Engineer: The target is a bacterial toxin, with this sequence: MPVTYHLTPDAQSDLIGIHRFTLAQWGTTQSKTYLSGLRQTILLLAETPSLGKNRPEVRMNVFSFPYSSHVIYYIQHEHQFVVFGILHKSMVPLAHLAEREII

The starting antibody Fv is: VH: QVQLQQSGPRLVRPSQTLSLTCAISGDSVSNDDYGWSWIRQSPSRGLEWLGRTYWWDGWTNDYAVSVKSRITVNPDTSRNQFTLQLNSVTPEDTALYYCARSKTFAFGLPGSFEYWGQGTLVTVSS VL: QSALTQPASVSGSPGQSITISCTGTSSDVMGKYIVSWYQQHPDKAPKVLLYEVSKRASGVSSRFSGSKSGNTASLTISGLQAEDQADYHCSSFANWEYQVFGGGTKLTVL

Here is the predicted structure of the unmutated complex.
């Protein structure tokens, strides 16, 4: 079965922000390389969700996994792999994730 | 200034392949900031995105589920254009066909369609 | 049917404000920040009015504004004018597909 992932609307917004930031700071080539690695990391986590760290202080059954300057926040929901946040490592998770919808 | 000029036949017989071309001026089909889409419009279904091609360290295609088995969108860098091929057409494929450019964000997340071709009314009939 | 629901028609008088809604049928078909609006006059290609919910495309009057609350995006046209009579389409990102359009709304200026 092909590995798939779902990005919540909030995670989509995070990605657009990351794309714009990396393009402005590093230019097209480095931005593309960064985003390609981020996607591959998400695909790896979709194959093996247990690689992440359990983060019950954020929400029950939430996991996190670092990728370079960012942290990927995800959950398994009804056999779907769902990414609901991709935050810069300097951001406080609860300040940004507490009200996000996972579905 | 970006312009998209469409060409192709306006009448296609059932079971044949519908082929349309969109010529680009003022930009490059290889510009990796953008995707190159085909969209159609009919009274029964309204606007319907069909598929796109874009350059991201190589050519990538995305197709709508409804047509995925029959559609091909190809870039042509030497002529700075892209094409639509829709196989095995039926009268249900009768529509006004547009090409369009949109910005492409990370992971293929779509932007708006800023530039549109002039439209080609394609009729599928015996 | 379309994953994005718009009213089939709306009407207003010159000078009034009107709002056209665009509602996703589930949370995974409506991108929080990727909603666009298009105006289409008869026999013409659609023209982008708004992108990313509320940003106006180049040359678009400030009479056009956009917002989003929950799973519903809104296009508001203030100071309605005769030339605003057209079809209006919303679009957004759909789960597993990259683009979906609403069914369209015919605006009649009376």
């Amino acid at each position: 079965m092909p590995v798939t992932y779902h990005l919540t609307p909030d995670a989509q917004s995070d990605l657009i922000g990351i794309h714009r930031f990396t393009l402005a700071q590093w230019g097209t080539t480095q931005s593309k390389t960064y985003l390609s690695g981020l996607r591959q990391t998400i695909l790896l986590l979709a194959e093996t969700p247990s690689l992440g760290k359990n983060r019950p202080e954020v929400r029950m059954n939430v996991f996190s996994f670092p990728y370079s300057s960012h942290v990927i926040y995800y959950i398994q929901h009804e056999h779907q792999f769902v990414v609901f946040g991709i935050l810069h490592k300097s951001m406080v998770p609860l300040a940004h994730l507490a009200e996000r919808e996972i579905i | 200034q970006v312009q998209l000029q469409q060409s192709g036949p306006r009448l296609v017989r059932p079971s044949q392949t519908l082929s349309l071309t969109c010529a680009i001026s003022g930009d490059s089909v290889s510009n990796d900031d953008y995707g190159w889409s085909w969209i159609r419009q009919s009274p029964s279904r309204g606007l319907e995105w069909l598929g796109r091609t874009y350059w991201w360290d190589g050519w990538t295609n995305d197709y709508a589920v409804s047509v995925k088995s029959r559609i091909t969108v190809n870039p042509d860098t030497s002529r700075n254009q892209f094409t639509l091929q829709l196989n095995s057409v039926t009268p249900e494929d009768t529509a006004l066909y547009y090409c369009a450019r949109s910005k492409t964000f990370a992971f293929g997340l779509p932007g708006s369609f800023e530039y549109w071709g002039q439209g080609t009314l394609v009729t599928v009939s015996s | 049917q379309s994953a994005l629901t718009q009213p089939a028609s709306v009407s207003g008088s010159p000078g009034q404000s009107i709002t056209i809604s665009c509602t996703g049928t589930s949370s995974d078909v409506m991108g929080k920040y990727i909603v666009s609006w298009y105006q289409q006059h008869p026999d013409k290609a659609p023209k982008v009015l708004l992108y990313e919910v509320s940003k106006r495309a180049s040359g678009v009057s400030s009479r056009f504004s956009g917002s989003k609350s929950g799973n519903t995006a809104s296009l508001t046209i203030s100071g309605l004018q005769a030339e605003d009579q057209a079809d209006y389409h919303c679009s957004s990102f759909a789960n597993w597909e990259y683009q979906v359009f609403g069914g369209g709304t015919k605006l009649t200026v009376l």

Analyst: Every structure and binding outcome here comes from a computed prediction of the interface, not from measurement.

Engineer: Numbering sequentially along each chain, the first mutant pairs heavy-chain K103E in CDR-H3 with light-chain S27P in CDR-L1. How does it fare?

Analyst: Heavy-chain K103 has no lasting target contact, and light-chain S27 only grazes target I103. Predicted binding is stronger with the pair, so this mutant becomes the template, the design that further edits build on. Heavy-chain E103 forms a salt bridge with target R20, the proline brushes target E101, and heavy-chain A106 stops packing against target H19. Replacing a positive charge with a negative one near an arginine is the likelier cause, though neither edit is tested alone.

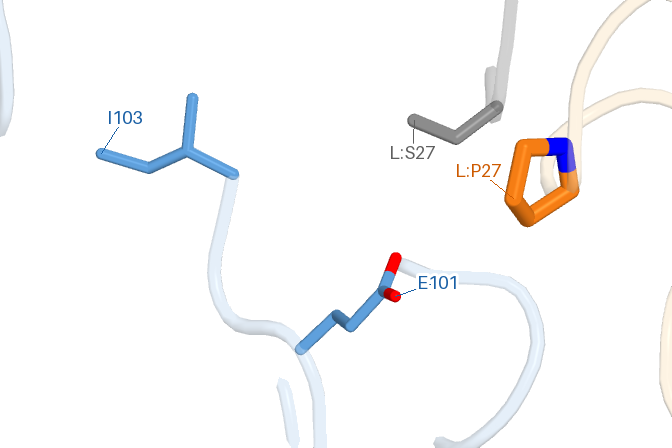
Light-chain S27P near target E101 and I103, with the old side chain gray, the new one orange and target residues blue. The close-ups each come from a single predicted structure, whose polar contacts are dashed; the description keeps to bonds found in a majority of the models.

Engineer: What about heavy-chain F105P with light-chain W96R?

Analyst: Heavy-chain F105, in CDR-H3, lies against target I16, H19 and R20 on a helix. Light-chain W96, in CDR-L3, rests on target H6 and L7 and hydrogen-bonds to that histidine. This mutant is a far poorer predicted binder, with no reliable placement on the target. Either substitution could be responsible, since both remove an aromatic contact.

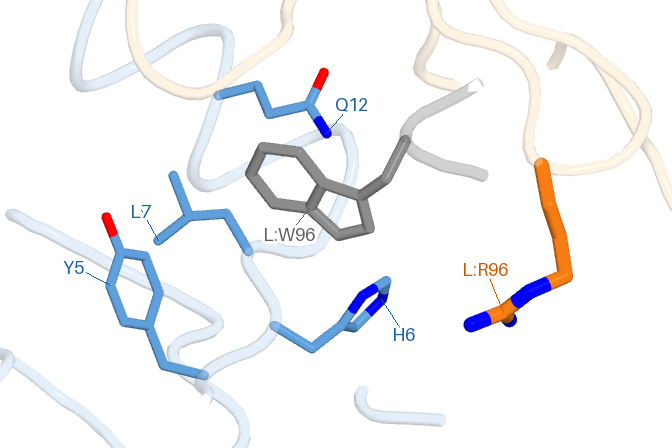
Light-chain W96R, laid onto the template's pose, with target Y5, H6, L7 and Q12.

Engineer: And heavy-chain F105P by itself?

Analyst: Only the ring against target I16, H19 and R20 is replaced, and predicted binding is again much weaker. No dependable pose emerges, so this edit suffices for the loss. Proline probably covers too little of the helix and may also distort the loop's backbone.

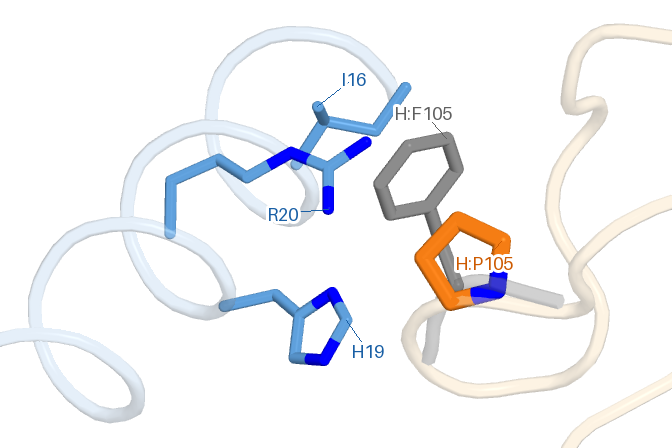
Heavy-chain F105P with target I16, H19 and R20.

Engineer: How does heavy-chain A106S do alongside light-chain Y33D?

Analyst: Heavy-chain A106 nestles against target L15 and L35, its backbone hydrogen-bonded to target H19, while light-chain Y33 rests on target S13. The pair makes a much poorer predicted binder whose position is uncertain. Serine may put a hydroxyl in a greasy spot, or aspartate may be repelled by nearby target D10, but the effects cannot be separated.

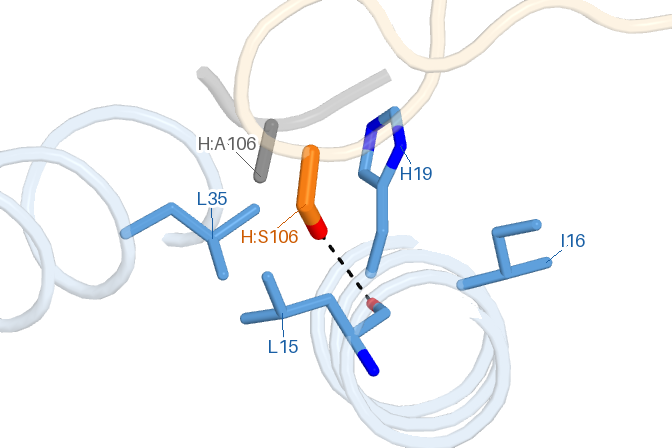
Heavy-chain A106S among target L15, I16, H19 and L35.

Engineer: What happens with heavy-chain F107L?

Analyst: This CDR-H3 phenylalanine sits in a largely hydrophobic pocket lined by target Y5, L7, L15, L38, R39 and I42. With leucine, predicted binding is far weaker, and the complex has no trustworthy arrangement. Hydrophobicity alone appears insufficient, as the pocket probably needs the ring's reach and flat shape.

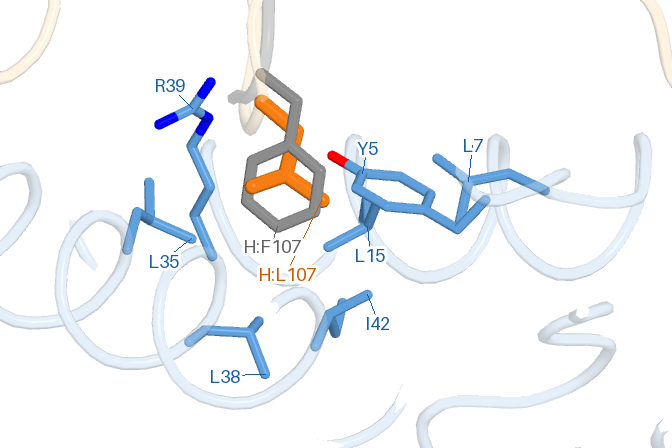
Heavy-chain F107L with target Y5, L7, L15, L35, L38, R39 and I42.

Engineer: Suppose heavy-chain D32E and E103D go in together.

Analyst: Heavy-chain D32, in CDR-H1, leans on target K32 and forms a salt bridge with it, and heavy-chain E103 pairs with target R20. The result is a far poorer predicted binder that cannot be placed with confidence. Both charges are preserved, which suggests that side-chain length matters at one or both sites.

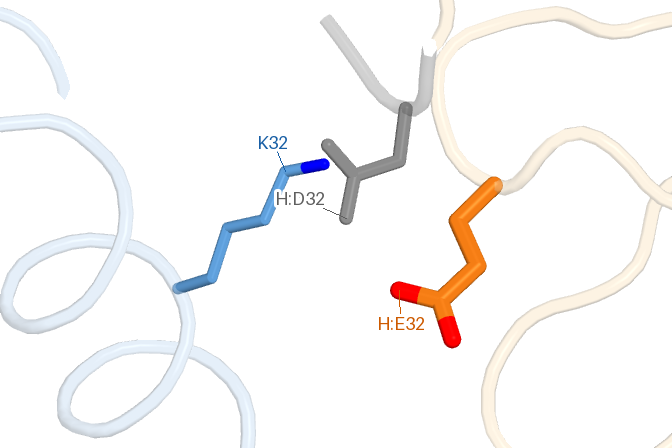
Heavy-chain D32E beside target K32.

Engineer: What comes of heavy-chain F107E plus light-chain W96A?

Analyst: The phenylalanine fills the pocket around target L15, L38 and I42, and the tryptophan meets target H6 and L7. Predicted binding becomes much weaker, leaving no credible pose. Putting a charged carboxylate among hydrophobic residues is a plausible cause, although the alanine may contribute.

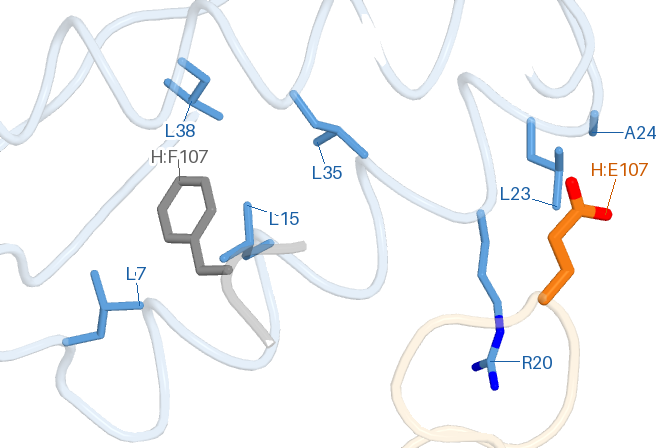
Heavy-chain F107E, laid onto the template's pose, with target L7, L15, R20, L23, A24, L35 and L38.

Engineer: How about heavy-chain T104Y?

Analyst: This CDR-H3 threonine makes only glancing contact with target H19. The mutant is nevertheless a much poorer predicted binder, without a settled pose. The contacts do not explain it, though a bulky ring might disturb the loop's shape.

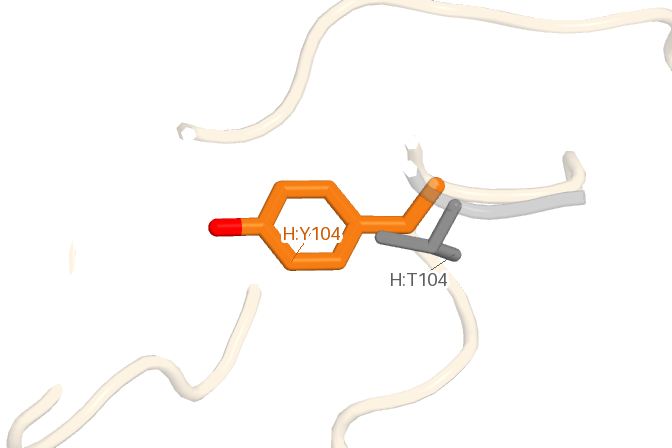
Heavy-chain T104Y, with no target residue close enough to be drawn.

Engineer: In CDR-L3, what do light-chain F93Y and W96N do?

Analyst: Light-chain F93 skims target Q12, and light-chain W96 has its hydrogen bond to target H6 and its packing on target H6 and L7. Predicted binding is about the same, so the template stays. The tyrosine packs against target Q12, while the asparagine only brushes target Y5, H6, L7 and Q12. Heavy-chain W56 gains contact with target H19 and K32, and heavy-chain A106 with target H19, so gains may offset losses.

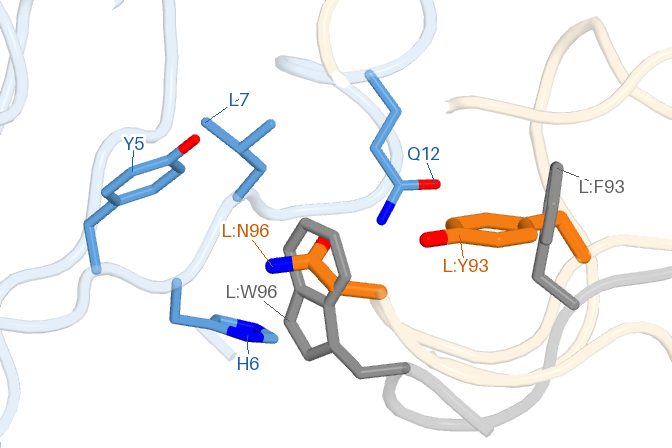
Light-chain F93Y and W96N with target Y5, H6, L7 and Q12.

Engineer: And light-chain W96Q alone?

Analyst: It replaces the same ring on target H6 and L7, and leaves predicted binding essentially unchanged. Glutamine holds no consistent contact with the target, which suggests that the tryptophan's contacts add little in this template. The edit is not kept.

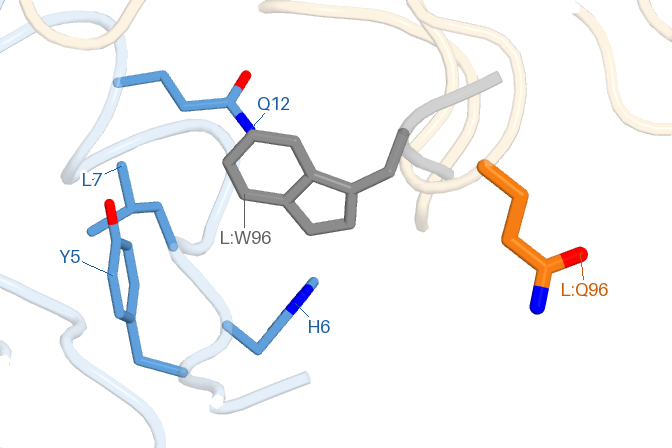
Light-chain W96Q near target Y5, H6, L7 and Q12.

Engineer: What does light-chain W96N do on its own?

Analyst: Again the starting contacts are with target H6 and L7. The mutant is a comparable predicted binder, and the template keeps its tryptophan. Asparagine lightly touches target Y5, H6, L7 and Q12, and heavy-chain W56 picks up target K32. The position seems to tolerate neutral polar side chains, and the similar earlier result implies that light-chain F93Y has little effect too.

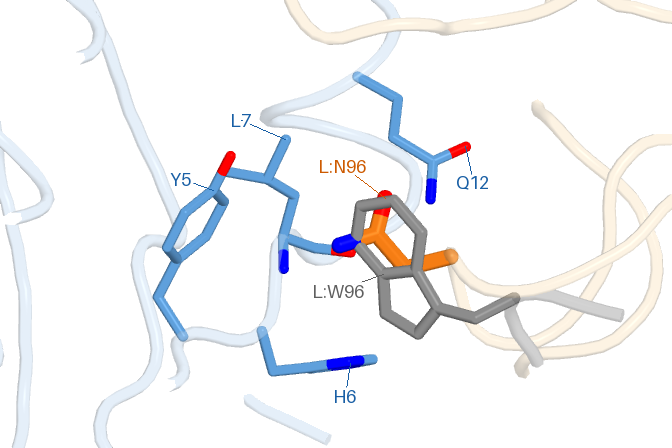
Light-chain W96N near target Y5, H6, L7 and Q12.

Engineer: Back in CDR-H3, what about heavy-chain F105G?

Analyst: The phenylalanine covers target I16, H19 and R20. Without it, predicted binding is far weaker and no clear docking arrangement remains. Glycine offers no side chain for packing and probably loosens the loop as well.

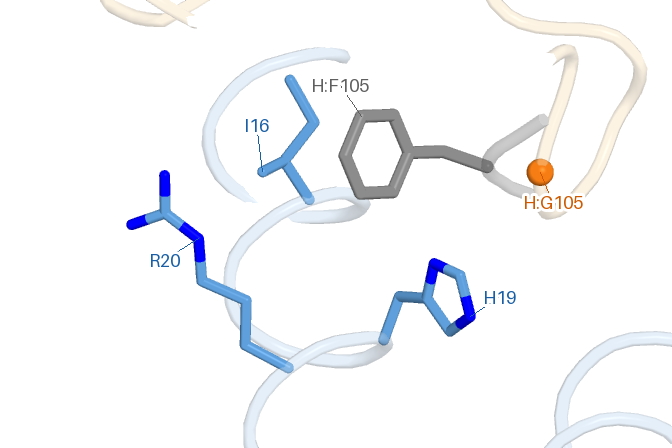
Heavy-chain F105G with target I16, H19 and R20.

Engineer: And heavy-chain F105L?

Analyst: The same ring on target I16, H19 and R20 is replaced. This mutant is a better predicted binder and becomes the template. Leucine keeps the packing on target I16 and H19 but lets go of R20. Heavy-chain A106 regains packing on target H19, while heavy-chain L109 loses target L15. The site apparently needs hydrophobic bulk without requiring a ring, and leucine may let the loop settle more snugly.

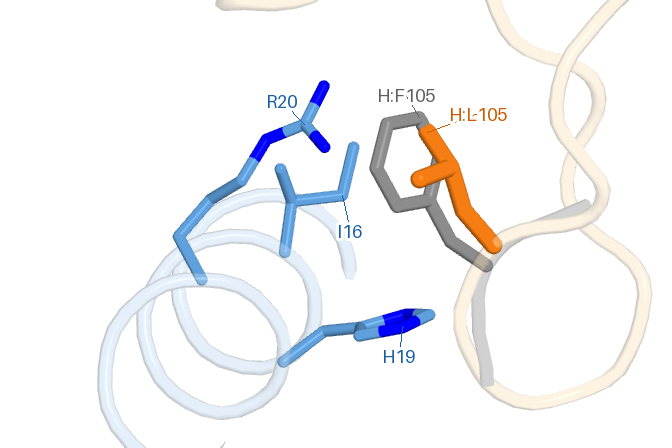
Heavy-chain F105L with target I16, H19 and R20.

Engineer: Next door, how does heavy-chain A106V fare?

Analyst: The alanine fits against target L15, H19 and L35, with its backbone hydrogen bond to that histidine. Valine makes predicted binding much weaker, and the pose becomes unreliable. The space is probably too tight for a branched side chain, and a size limit would also fit the earlier mutant containing serine.

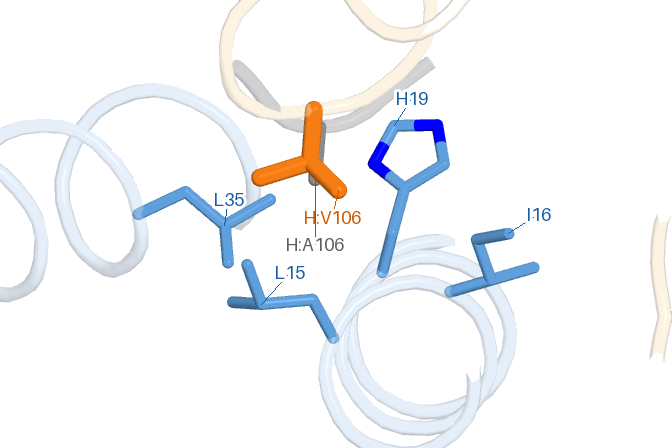
Heavy-chain A106V among target L15, I16, H19 and L35.

Engineer: What is the effect of light-chain Y33K in CDR-L1?

Analyst: In the current template, the tyrosine lies against target P9, D10 and S13 and hydrogen-bonds to that aspartate. Predicted binding is stronger with lysine, and the edit joins the template. Light-chain K33 runs along target S13 and I16, while light-chain W96 gains packing on target H6, T8 and P9. No salt bridge appears for the new lysine, so the benefit may come from its slender chain letting the light chain sit differently.

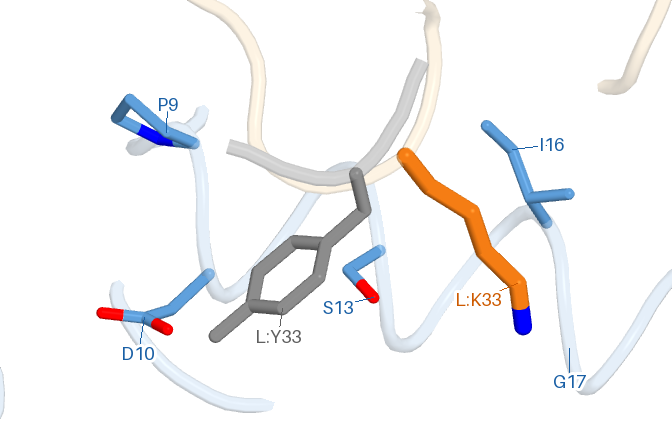
Light-chain Y33K with target P9, D10, S13, I16 and G17.

Engineer: What if heavy-chain L105V is combined with heavy-chain F107Y?

Analyst: The leucine contacts target I16 and H19, and the phenylalanine occupies the pocket around target L15, L38 and I42. Together the edits give a far poorer predicted binder with no convincing pose. Valine may fall short of the helix, or the tyrosine hydroxyl may not fit the pocket, but neither edit is isolated.

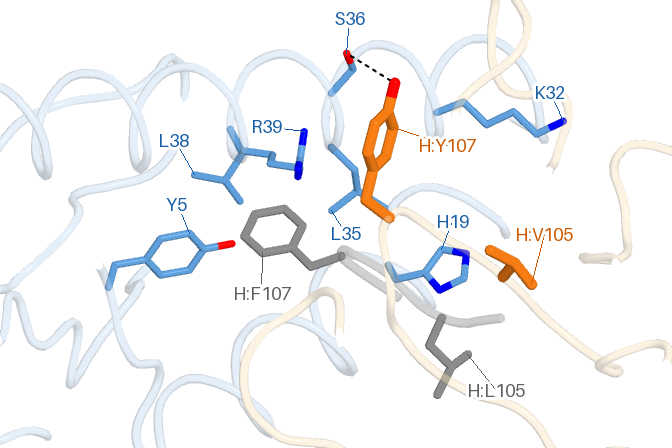
Heavy-chain L105V and F107Y with target Y5, H19, K32, L35, S36, L38 and R39.

Engineer: How does light-chain K32Y turn out?

Analyst: This CDR-L1 lysine rests on target P9 and D10 and forms a salt bridge with the latter. Predicted binding is much weaker after the swap. Tyrosine meets target P9 and Q12, but the salt bridge is gone. Light-chain W96 also loses target T8, P9 and I103 while gaining target Y5. The charge pair probably helps hold this side of the interface in place.

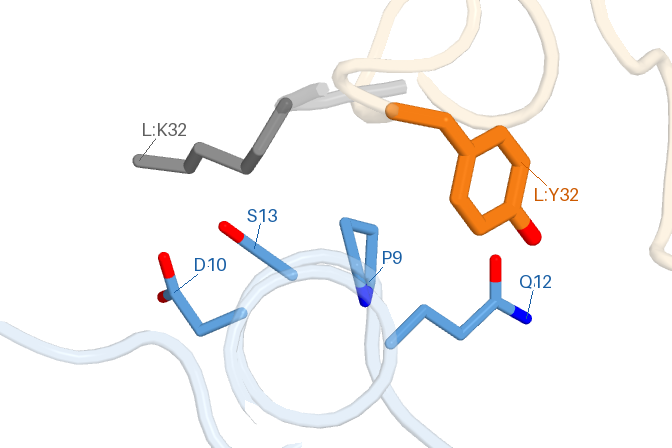
Light-chain K32Y with target P9, D10, Q12 and S13.

Engineer: And light-chain F93L?

Analyst: The phenylalanine now packs against target Q12. Leucine yields a better predicted binder, which becomes the template. It only grazes target Q12, but light-chain W96 gains a backbone hydrogen bond to that glutamine, and light-chain K32 adds contact with target S13. The smaller side chain may give its neighbours room to approach.

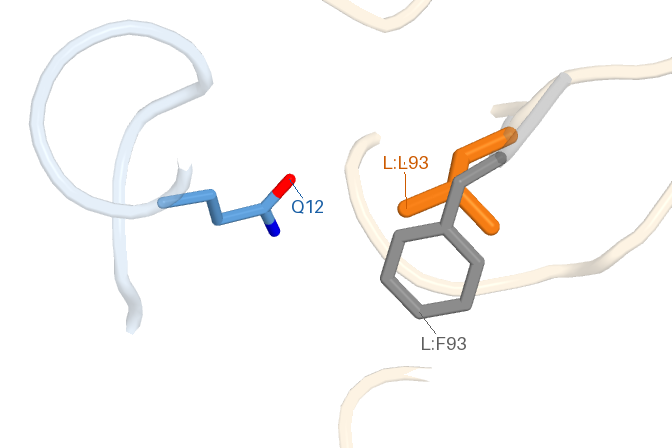
Light-chain F93L beside target Q12.

Engineer: Which design comes out best overall?

Analyst: That last template, carrying heavy-chain K103E and F105L with light-chain S27P, Y33K and F93L. Its predicted binding is far stronger than the starting design's, and its interface is modelled with confidence. Its sequence is: VH: QVQLQQSGPRLVRPSQTLSLTCAISGDSVSNDDYGWSWIRQSPSRGLEWLGRTYWWDGWTNDYAVSVKSRITVNPDTSRNQFTLQLNSVTPEDTALYYCARSETLAFGLPGSFEYWGQGTLVTVSS VL: QSALTQPASVSGSPGQSITISCTGTSPDVMGKKIVSWYQQHPDKAPKVLLYEVSKRASGVSSRFSGSKSGNTASLTISGLQAEDQADYHCSSLANWEYQVFGGGTKLTVL

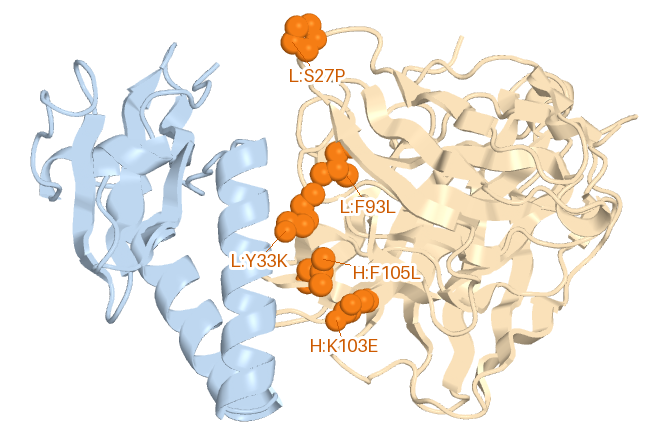
The whole final complex, with the target pale blue, the binder pale orange and side chains that differ from the start as orange spheres.

Engineer: So what does this target want from a binder?

Analyst: The predictions favor a closely fitted hydrophobic CDR-H3 against the target's helices. That means leucine at heavy-chain 105 for target I16 and H19, a small alanine at heavy-chain 106 beside target L15 and L35, and phenylalanine at heavy-chain 107 in the pocket around target L38 and I42.

Around that core they favor complementary charges: heavy-chain D32 and D33 for target K32, heavy-chain E103 and light-chain E52 for target R20, and light-chain K32 for target D10. Lysine at light-chain 33 and leucine at light-chain 93 are preferred to the original aromatics. Light-chain 96 accepts asparagine or glutamine in an earlier template, although its tryptophan makes broad contact in the final one.

The predictions argue against proline or glycine at heavy-chain 105, extra bulk at heavy-chain 104 or 106, replacing heavy-chain F107, and giving up the salt bridge to target D10. Even swapping aspartate and glutamate at heavy-chain 32 and 103 together is strongly disfavored, so fit appears to matter as much as chemical class.